The binder covered a mostly helical surface of a YecA family protein from Nitrosococcus, together with the loops adjoining those helices. It was a minibinder of 63 residues, with four helices. All structures were computed, and each effect on binding came from a calculated assessment of the interface, not an experiment.

Target sequence: MADIYSKLLEALRNLDSYADLPEIHGSLCGFLCARKNQTAKTWAEEIAPQASNNDKKKLEALFEFTEQQINSPDLDIRLLLPDDEQSLNQRTEALASWSRGLLYGLGIGGLRKETVLDGDTQEFLKDAAKIAKMVHFPSNDSQEDEAAYNEIVEYLRMGLLLLYESLHPADSGPSL

Starting binder sequence: MRRLIDRRGFSFRDRRVIVAEYLARLFSNFDREDFLSDDDNDEWLRDVFFEAGLEDLFDRRFR

Predicted complex (target, then binder):
């Protein structure tokens, strides 16, 4: 088991589009949210039609792992962002890229025009759209900036879970 | 799980105000007043995609 996620991330380092990985992962998450019963193969063909078969397989593996994570009772989904060895500037830029990816994934994943979402979920999508266009300040990796980054990451993670639940209502039973 | 979802949704707006302070710290083009504005309209989904620069995608997928 030894951190299957870390092993997947290592395999993804050789992906031709590795620099775009935050945006790719955002699109994966949006695609998963957009409809039930999405398939890894359909998503990989939509986002990377020109990719090699090997790279498509890596994308499919990421999709399947992310699907398991977002459905986990532990709510342990992790946004695929640059690690702490990368500059805060790179990590902050990745937040914008991930957010743009999320909306792109919703679109290609078949979110319906007539979809009704509650106010908090609509607000999250509006926030994601604004974050997608933001330009970061240069940072010297201060503790305050690190804390700010981590709070925004958690906000995006919580919003993703809110969005997913809103579009994939579980069988709630009578307690609601 | 149900408690977490309810609590998270119920307190989401308060967290949004807090996160706005962090966005202002990291992003140079952040407009706090615009971010926190309550814009209620029937075209919200179109506005979301257009705000993100995804106009062509919206036109292809949401006709």
């Amino acid at each position: 088991m030894a951190d299957i996620y870390s092993k997947l991330l290592e395999a993804l380092r050789n992906l031709d589009s590795y620099a775009d990985l935050p945006e790719i992962h955002g699109s994966l998450c949006g695609f998963l949210c957009a409809r039930k019963n999405q398939t890894a193969k359909t998503w990989a063909e939509e986002i990377a039609p020109q990719a090699s078969n090997n790279d498509k397989k890596k994308l499919e593996a990421l999709f399947e792992f992310t699907e398991q994570q977002i459905n986990s009772p532990d709510l342990d989904i992790r946004l695929l962002l640059p690690d702490d060895e990368q500059s805060l500037n790179q990590r902050t830029e990745a937040l914008a890229s991930w957010s743009r990816g999320l909306l792109y994934g919703l679109g290609i994943g078949g979110l319906r025009k007539e979809t009704v979402l509650d106010g908090d979920t609509q607000e999250f999508l509006k926030d994601a759209a604004k974050i997608a266009k933001m330009v970061h300040f240069p940072s010297n990796d201060s503790q305050e900036d690190e804390a700010a980054y981590n709070e925004i990451v958690e906000y995006l993670r919580m919003g993703l879970l809110l969005l997913y639940e809103s579009l994939h209502p579980a069988d709630s039973g009578p307690s609601l | 799980m149900r408690r977490l979802i309810d609590r998270r949704g119920f307190s989401f707006r308060d967290r949004r105000v807090i996160v706005a302070e962090y966005l202002a710290r990291l992003f140079s083009n952040f407009d706090r007043e615009d971010f926190l504005s309550d814009d209620d309209n029937d075209e919200w989904l179109r506005d979301v995609f257009f705000e993100a620069g995804l106009e062509d995608l919206f036109d292809r997928r949401f006709r």

Every mutation was in the binder, and each variant was made from, and compared with, the best design so far, initially the starting sequence.

Tyr22Glu + Glu51Met lowered the predicted affinity. In helix 1, Glu22 still lay against target Ala148, Glu151 and Ile152, but it replaced an aromatic ring with a negative charge beside Glu151. In helix 3, Met51 kept the contacts with target Ala129 and Lys130 while giving up a charge complementary to the lysine. Either electrostatic change could have been costly.

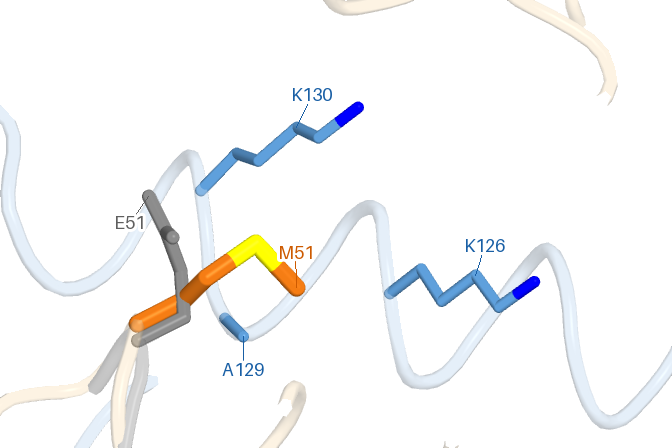
Glu51Met beside target Lys126, Ala129 and Lys130, with the old side chain gray, the new one orange and target residues blue, as in all close-ups. Here and below, any dashes link polar atoms that lie close in one sampled model; the text follows the consensus of the predictions, so the two can differ.

For Phe12Ser + Phe62Ala, the predicted effect was negative. Phe12 in helix 1 had covered target Asp120, Tyr155, Gly159 and Leu162, whereas serine offered only a hydrogen bond to Glu123. In helix 4, Phe62 had spanned target Gly107, Leu111, Arg112 and Lys113, of which alanine reached only Lys113. Removing both rings probably sacrificed too much nonpolar packing.

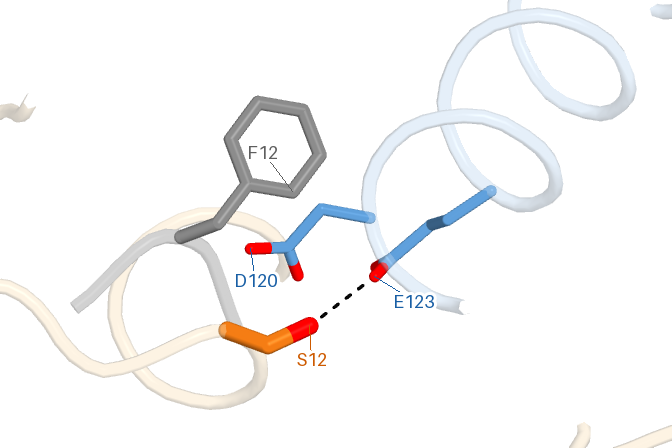
Phe12Ser near target Asp120 and Glu123, with the old binder laid onto the new pose.

Phe49Val + Phe62Tyr was computed to be strongly unfavorable. Phe49 in helix 3 had rested on target Leu103 and Gly107, next to the patch covered by Phe62. The variant could not be placed reliably on the target, so whether the shorter valine or the added hydroxyl was responsible remained unknown.

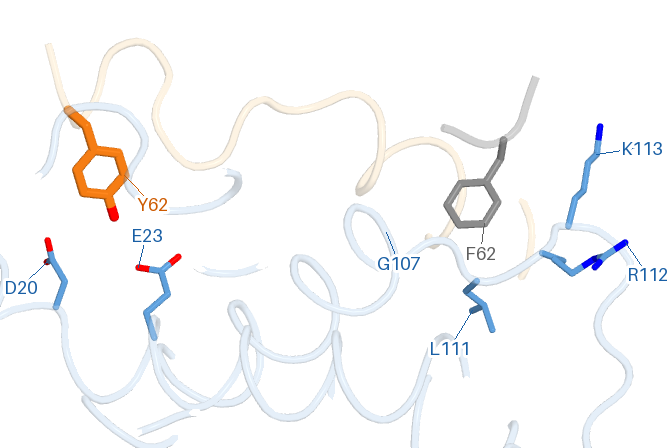
Phe62Tyr near target Gly107, Leu111, Arg112 and Lys113, with the variant laid onto the earlier design's pose.

Arg25Lys + Ser28Met left the predicted affinity essentially unchanged, and the starting design was kept. At the end of helix 1, Lys25 lost the arginine's salt bridge to target Asp145. In the following loop, Met28 preserved the backbone-to-backbone hydrogen bond with target Val135 and lay along His136 and Phe137. This packing, or a new salt bridge from binder Arg8 to target Glu151, may have offset the loss.

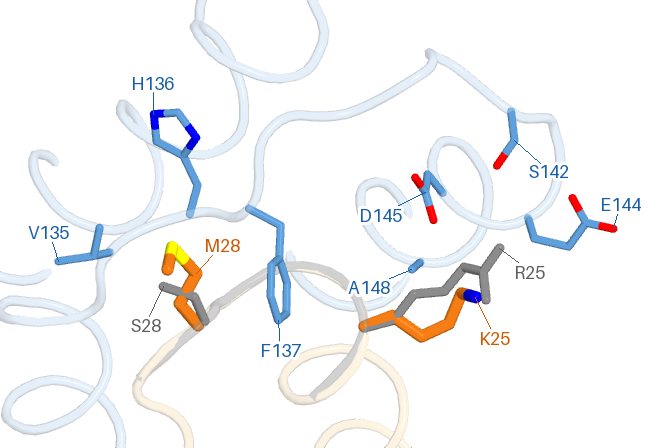
Ser28Met and Arg25Lys with target Val135, His136, Phe137, Glu144 and Asp145.

The Phe27Met + Leu45Lys variant was predicted to bind more weakly. Loop residue Phe27 had nestled among target Thr92, Met134, Val135 and His136, and methionine no longer reached Val135. In helix 3, Leu45 had met target Leu111, while lysine found no lasting partner, and the binder shifted. A charged side chain plausibly suited that leucine poorly.

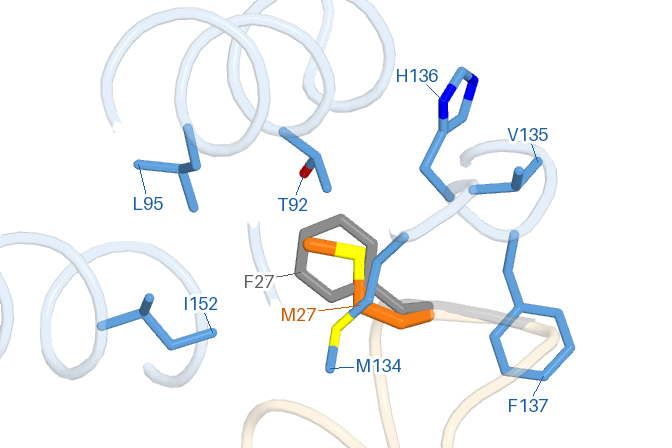
Phe27Met among target Thr92, Leu95, Met134, Val135 and His136.

Ser11Tyr + Phe12Leu raised the predicted affinity and became the best design so far. Ser11 had made no persistent contact, but tyrosine reached target Met158. Leu12 gave up Asp120, kept Tyr155, Gly159 and Leu162, and also met Met158, while binder Arg8 settled against target Leu161 and Leu162. Together, the mutations appeared to cover this largely nonpolar helical face more fully.

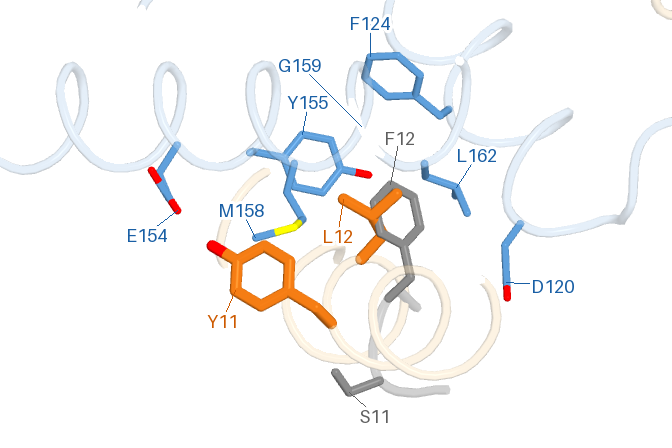
Phe12Leu and Ser11Tyr against target Tyr155, Met158, Gly159 and Leu162.

Leu12Trp + Arg15Gln was computed to be unfavorable. Tryptophan retained the leucine's partners and extended to target Asp120 and Phe124. One turn along helix 1, Gln15 stayed against target Tyr155 but lost the arginine's salt bridge to Glu151, and binder Arg8 lost its own to target Glu165. The broader packing apparently did not make up for these charge pairs.

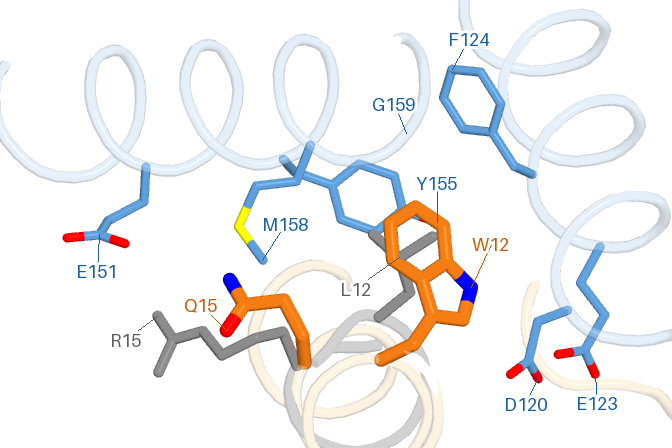
Leu12Trp and Arg15Gln with target Asp120, Phe124, Glu151, Tyr155 and Met158.

Ile5Glu + Phe62Val had a positive predicted effect, and both mutations were carried forward. Ile5 in helix 1 had contacted target Leu162 and Glu165, which glutamate only grazed. Val62 relinquished target Gly107 and Leu111, stayed against Arg112 and formed a backbone-to-backbone hydrogen bond with Lys113. The smaller, branched residue may have let the main chains approach, although neither mutation was tested alone.

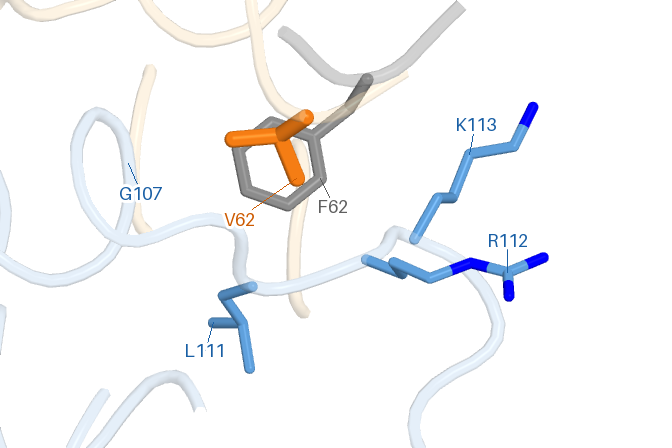
Phe62Val beside target Gly107, Leu111, Arg112 and Lys113.

Predicted affinity was much lower with Tyr11Ile + Ser28Tyr. Ile11 still touched target Met158. Tyr28 kept the main-chain pairing with target Val135 and the contact with Phe137, but lost the serine's additional hydrogen bond to Val135, as the tolerated methionine had. Binder Leu12 also left target Leu162, and Val62 lost its bond to target Lys113. These modest changes did not readily explain so large a drop.

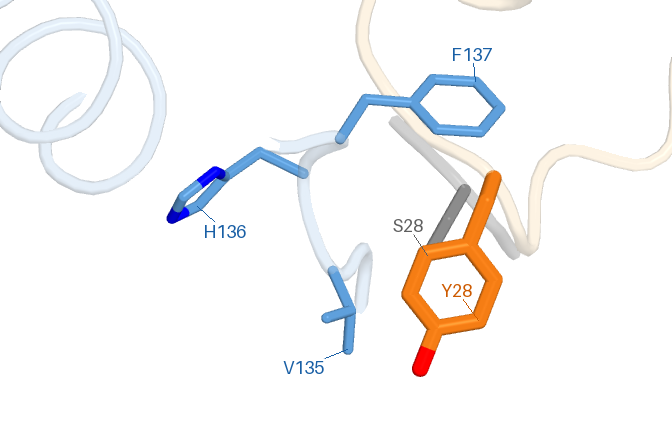
Ser28Tyr alongside target Val135, His136 and Phe137.

Tyr22Ala + Asp31Thr was predicted to weaken binding. Alanine retained target Ala148 and Ile152 but fell short of Glu151, and loop position 31 stayed clear of the target with either side chain. Binder Asp34 lost its salt bridge to target Lys130, so an indirect effect of altering the loop was as plausible a cause as the missing ring.

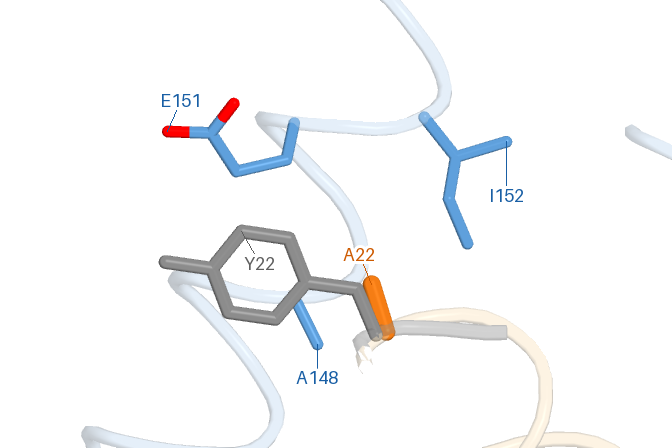
Tyr22Ala facing target Ala148, Glu151 and Ile152.

With Phe30His + Leu54Met, the predicted effect was negative. His30 occupied the same loop site against target Met134, though with a more polar ring. Met54, between helices 3 and 4, kept target Leu103 and Tyr104 and added Arg100. The links from binder Asp34 to target Lys130 and from binder Val62 to target Lys113 were lost, perhaps outweighing that extra reach.

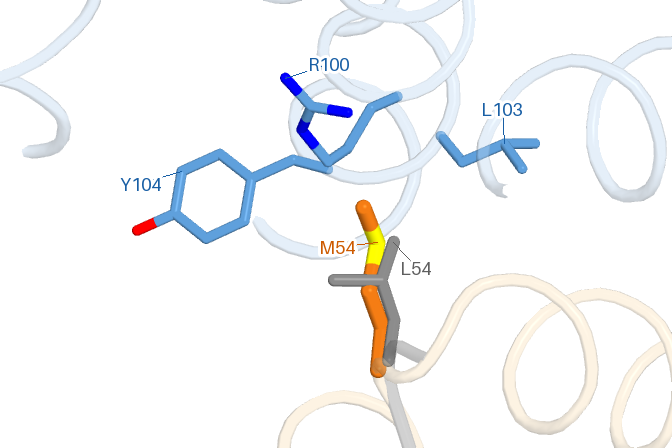
Leu54Met near target Arg100, Leu103 and Tyr104.

Leu54Met + Arg61Tyr gave a lower predicted affinity. Met54 again reached target Arg100. In helix 4, Arg61 had formed a salt bridge with target Glu46 and a hydrogen bond to the backbone of Ile108, whereas tyrosine simply rested on Gly107 and Ile108. Losing that polar anchor was a likely cost, but methionine, present in both weakened variants, could also have contributed.

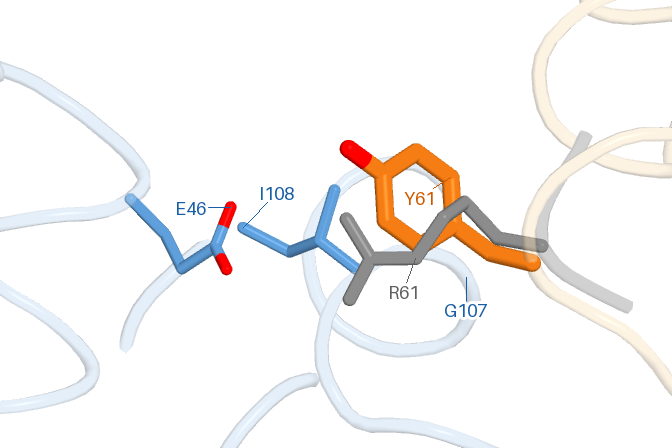
Arg61Tyr with target Glu46, Gly107 and Ile108.

Tyr22Ala + Phe49Tyr was computed to be roughly neutral and was not retained. Ala22 again lost target Glu151. Tyr49 remained against target Leu103 and gained hydrogen bonding to the backbone of Leu103 and Gly107. Either this bonding compensated for the smaller residue at position 22, or the Tyr22 ring had contributed little.

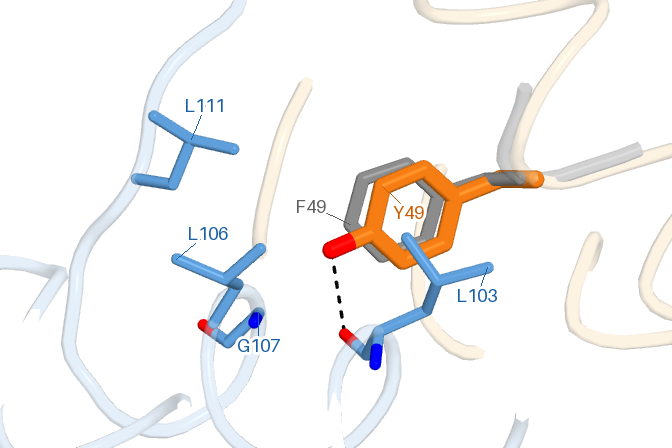
Phe49Tyr beside target Leu103, Leu106, Gly107 and Leu111.

The Tyr22Trp + Trp44Phe variant was predicted to bind far more weakly. Trp44 in helix 3 had spread over target Leu117, Gln122, Leu125 and Lys126, and Tyr22 had lain against the target helix carrying Ala148 and Ile152. No dependable binding arrangement emerged, so crowding at position 22 and reduced coverage at position 44 were both only conjectures.

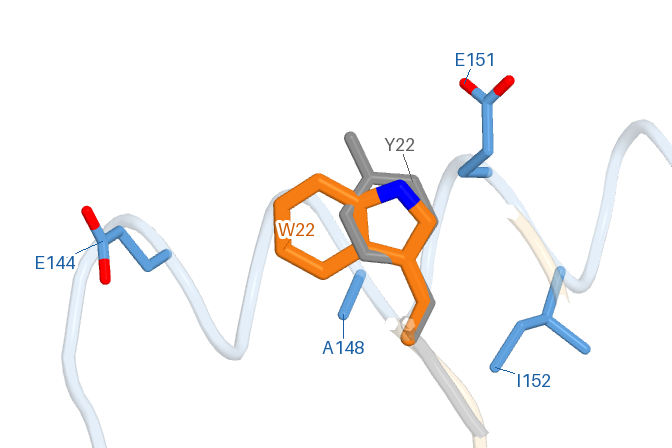
Tyr22Trp near target Glu144, Ala148, Glu151 and Ile152.

Ser28Asn + Asp34Ile was computed to be unfavorable. Asn28 still touched target Phe137 but lost all hydrogen bonding to Val135, and neighboring binder Asn29 released the backbone of target Lys133. In helix 2, isoleucine could not replace the salt bridge from Asp34 to target Lys130. Both mutations thus seemed to loosen the polar attachments in the middle of the binder.

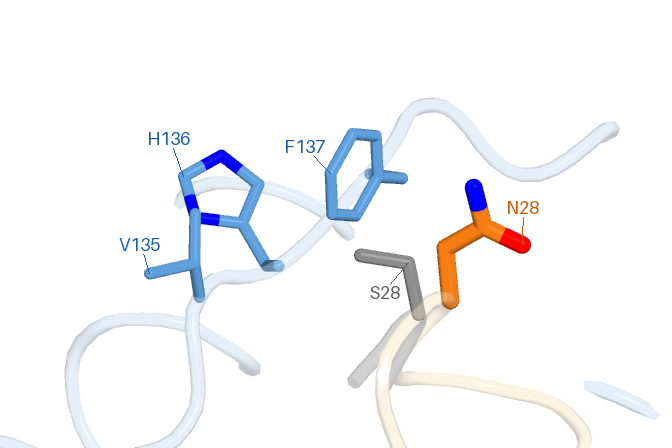
Ser28Asn next to target Val135, His136 and Phe137.

Leu26Arg + Asp38Lys had a large negative predicted effect. At the end of helix 1, Leu26 had fitted against target Asp145, Ala148 and Tyr149, its backbone bonded to Phe137. Arginine gained a salt bridge to Asp145 and touched Pro138 but abandoned the other partners, and binder Ser28 lost its main-chain pairing with target Val135. Loop residue Lys38 removed a like-charge approach to target Glu123 yet scarcely contacted it. Better charge matching apparently could not replace the leucine's fit and the backbone bonds.

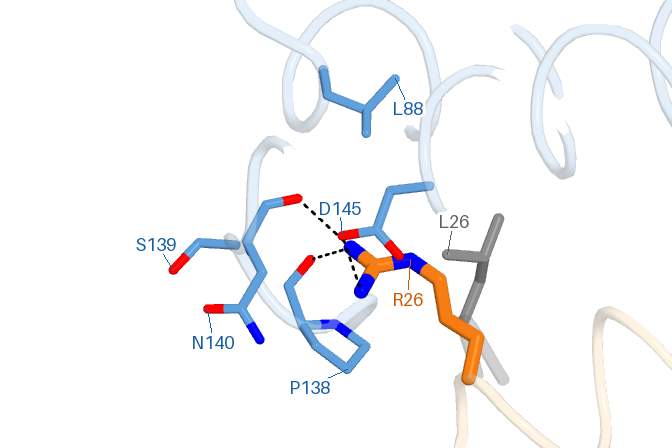
Leu26Arg near target Leu88, Pro138 and Asp145, with the old binder laid onto the new pose.

Arg16His + Phe58Asp sharply reduced the predicted affinity. In helix 1, Arg16 had lain against target Tyr155 and formed salt bridges with Glu123 and Asp127. Histidine, shorter and mostly uncharged, kept hydrogen bonds to the acids but lost Tyr155. In helix 4, Asp58 traded packing against target Lys113 for a salt bridge. The binder shifted and its Val48 left target Leu125 and Lys126, suggesting that the disturbance spread beyond the mutated sites.

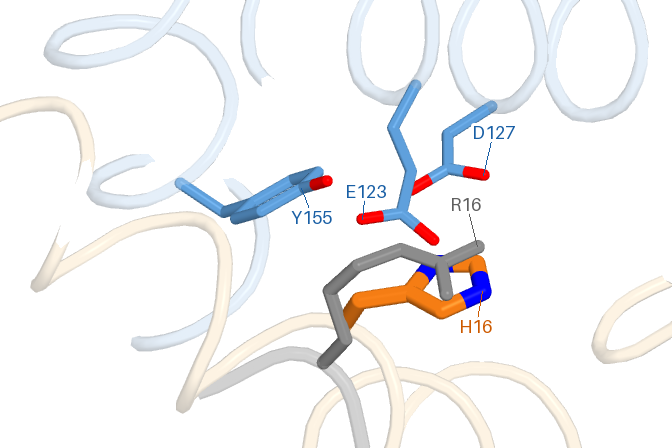
Arg16His with target Glu123, Asp127 and Tyr155.

Arg25Lys + Asp34Gln was predicted to bind more weakly. Lys25 this time formed salt bridges with both target Glu144 and Asp145, while Gln34 had only a backbone hydrogen bond to target Lys130 in place of the salt bridge. Because Arg25Lys had been tolerated in another pairing, the lost charge at position 34 was the likelier cause.

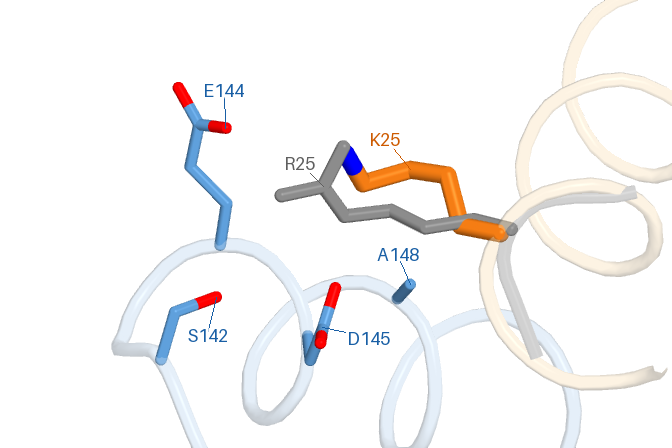
Arg25Lys near target Ser142, Glu144, Asp145 and Ala148.

Phe35His + Arg61Gln was computed to be highly unfavorable. Phe35 in helix 2 had lain across target Asp127 and Lys130, and histidine kept only the lysine. Gln61 touched target Gly107 but lost Glu46 and Ile108, and the backbone bond from binder Leu26 to target Phe137 also disappeared. As with tyrosine, a neutral residue at position 61 seemed unable to reproduce the arginine's polar interactions.

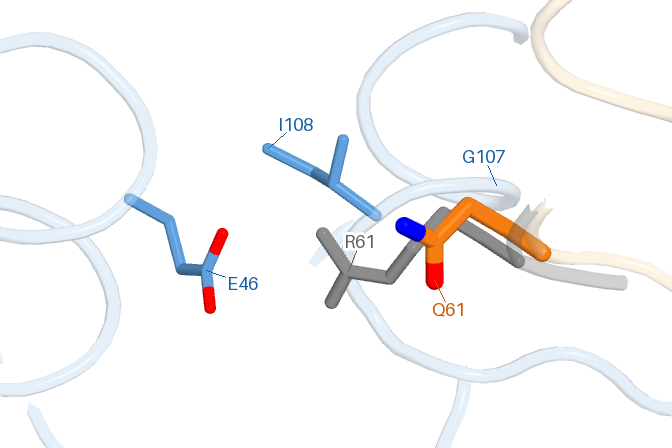
Arg61Gln beside target Glu46, Gly107 and Ile108.

The best design overall carried Ile5Glu + Ser11Tyr + Phe12Leu + Phe62Val. It was predicted to bind much more tightly than the starting design, with a confidently modelled interface.

Final binder sequence: MRRLEDRRGFYLRDRRVIVAEYLARLFSNFDREDFLSDDDNDEWLRDVFFEAGLEDLFDRRVR

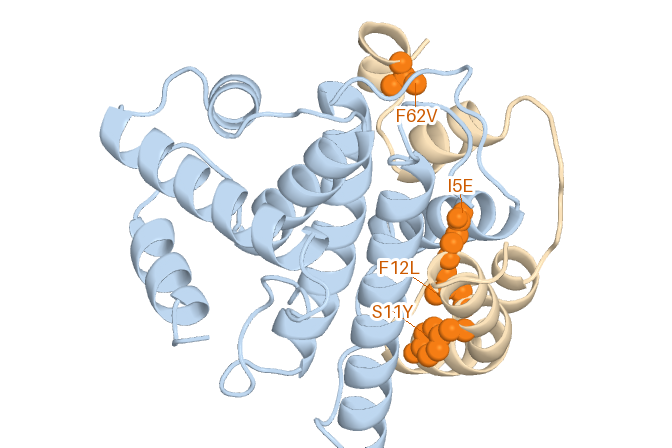
The whole final complex, with the target pale blue, the binder pale orange and side chains that differ from the start as orange spheres.

The predictions favored nonpolar coverage held in place by charge pairs and backbone hydrogen bonds, although paired mutations left individual contributions uncertain. Binder Tyr11 and Leu12 suited the target face around Tyr155, Met158 and Leu162, and Leu26 and Phe27 suited the site lined by target Tyr149, Thr92 and Met134. The adjoining loop did best with its backbone paired to target Val135, with serine or methionine at position 28. Binder Trp44, Leu45, an aromatic residue at position 49 and Leu54 covered target Leu125, Leu111, Leu103 and Tyr104, while valine at position 62 accompanied a backbone bond to target Lys113.

The favored charges were arginines at binder positions 15, 16 and 61, facing target Glu151, Glu123 with Asp127, and Glu46, respectively, along with Asp34 opposite target Lys130 and a basic residue at position 25 near target Asp145. The predictions argued against neutralizing these pairs, putting charges in place of Leu26 or Leu45, swapping Phe30 or Phe35 for histidine, or adding bulk merely to touch more of the target.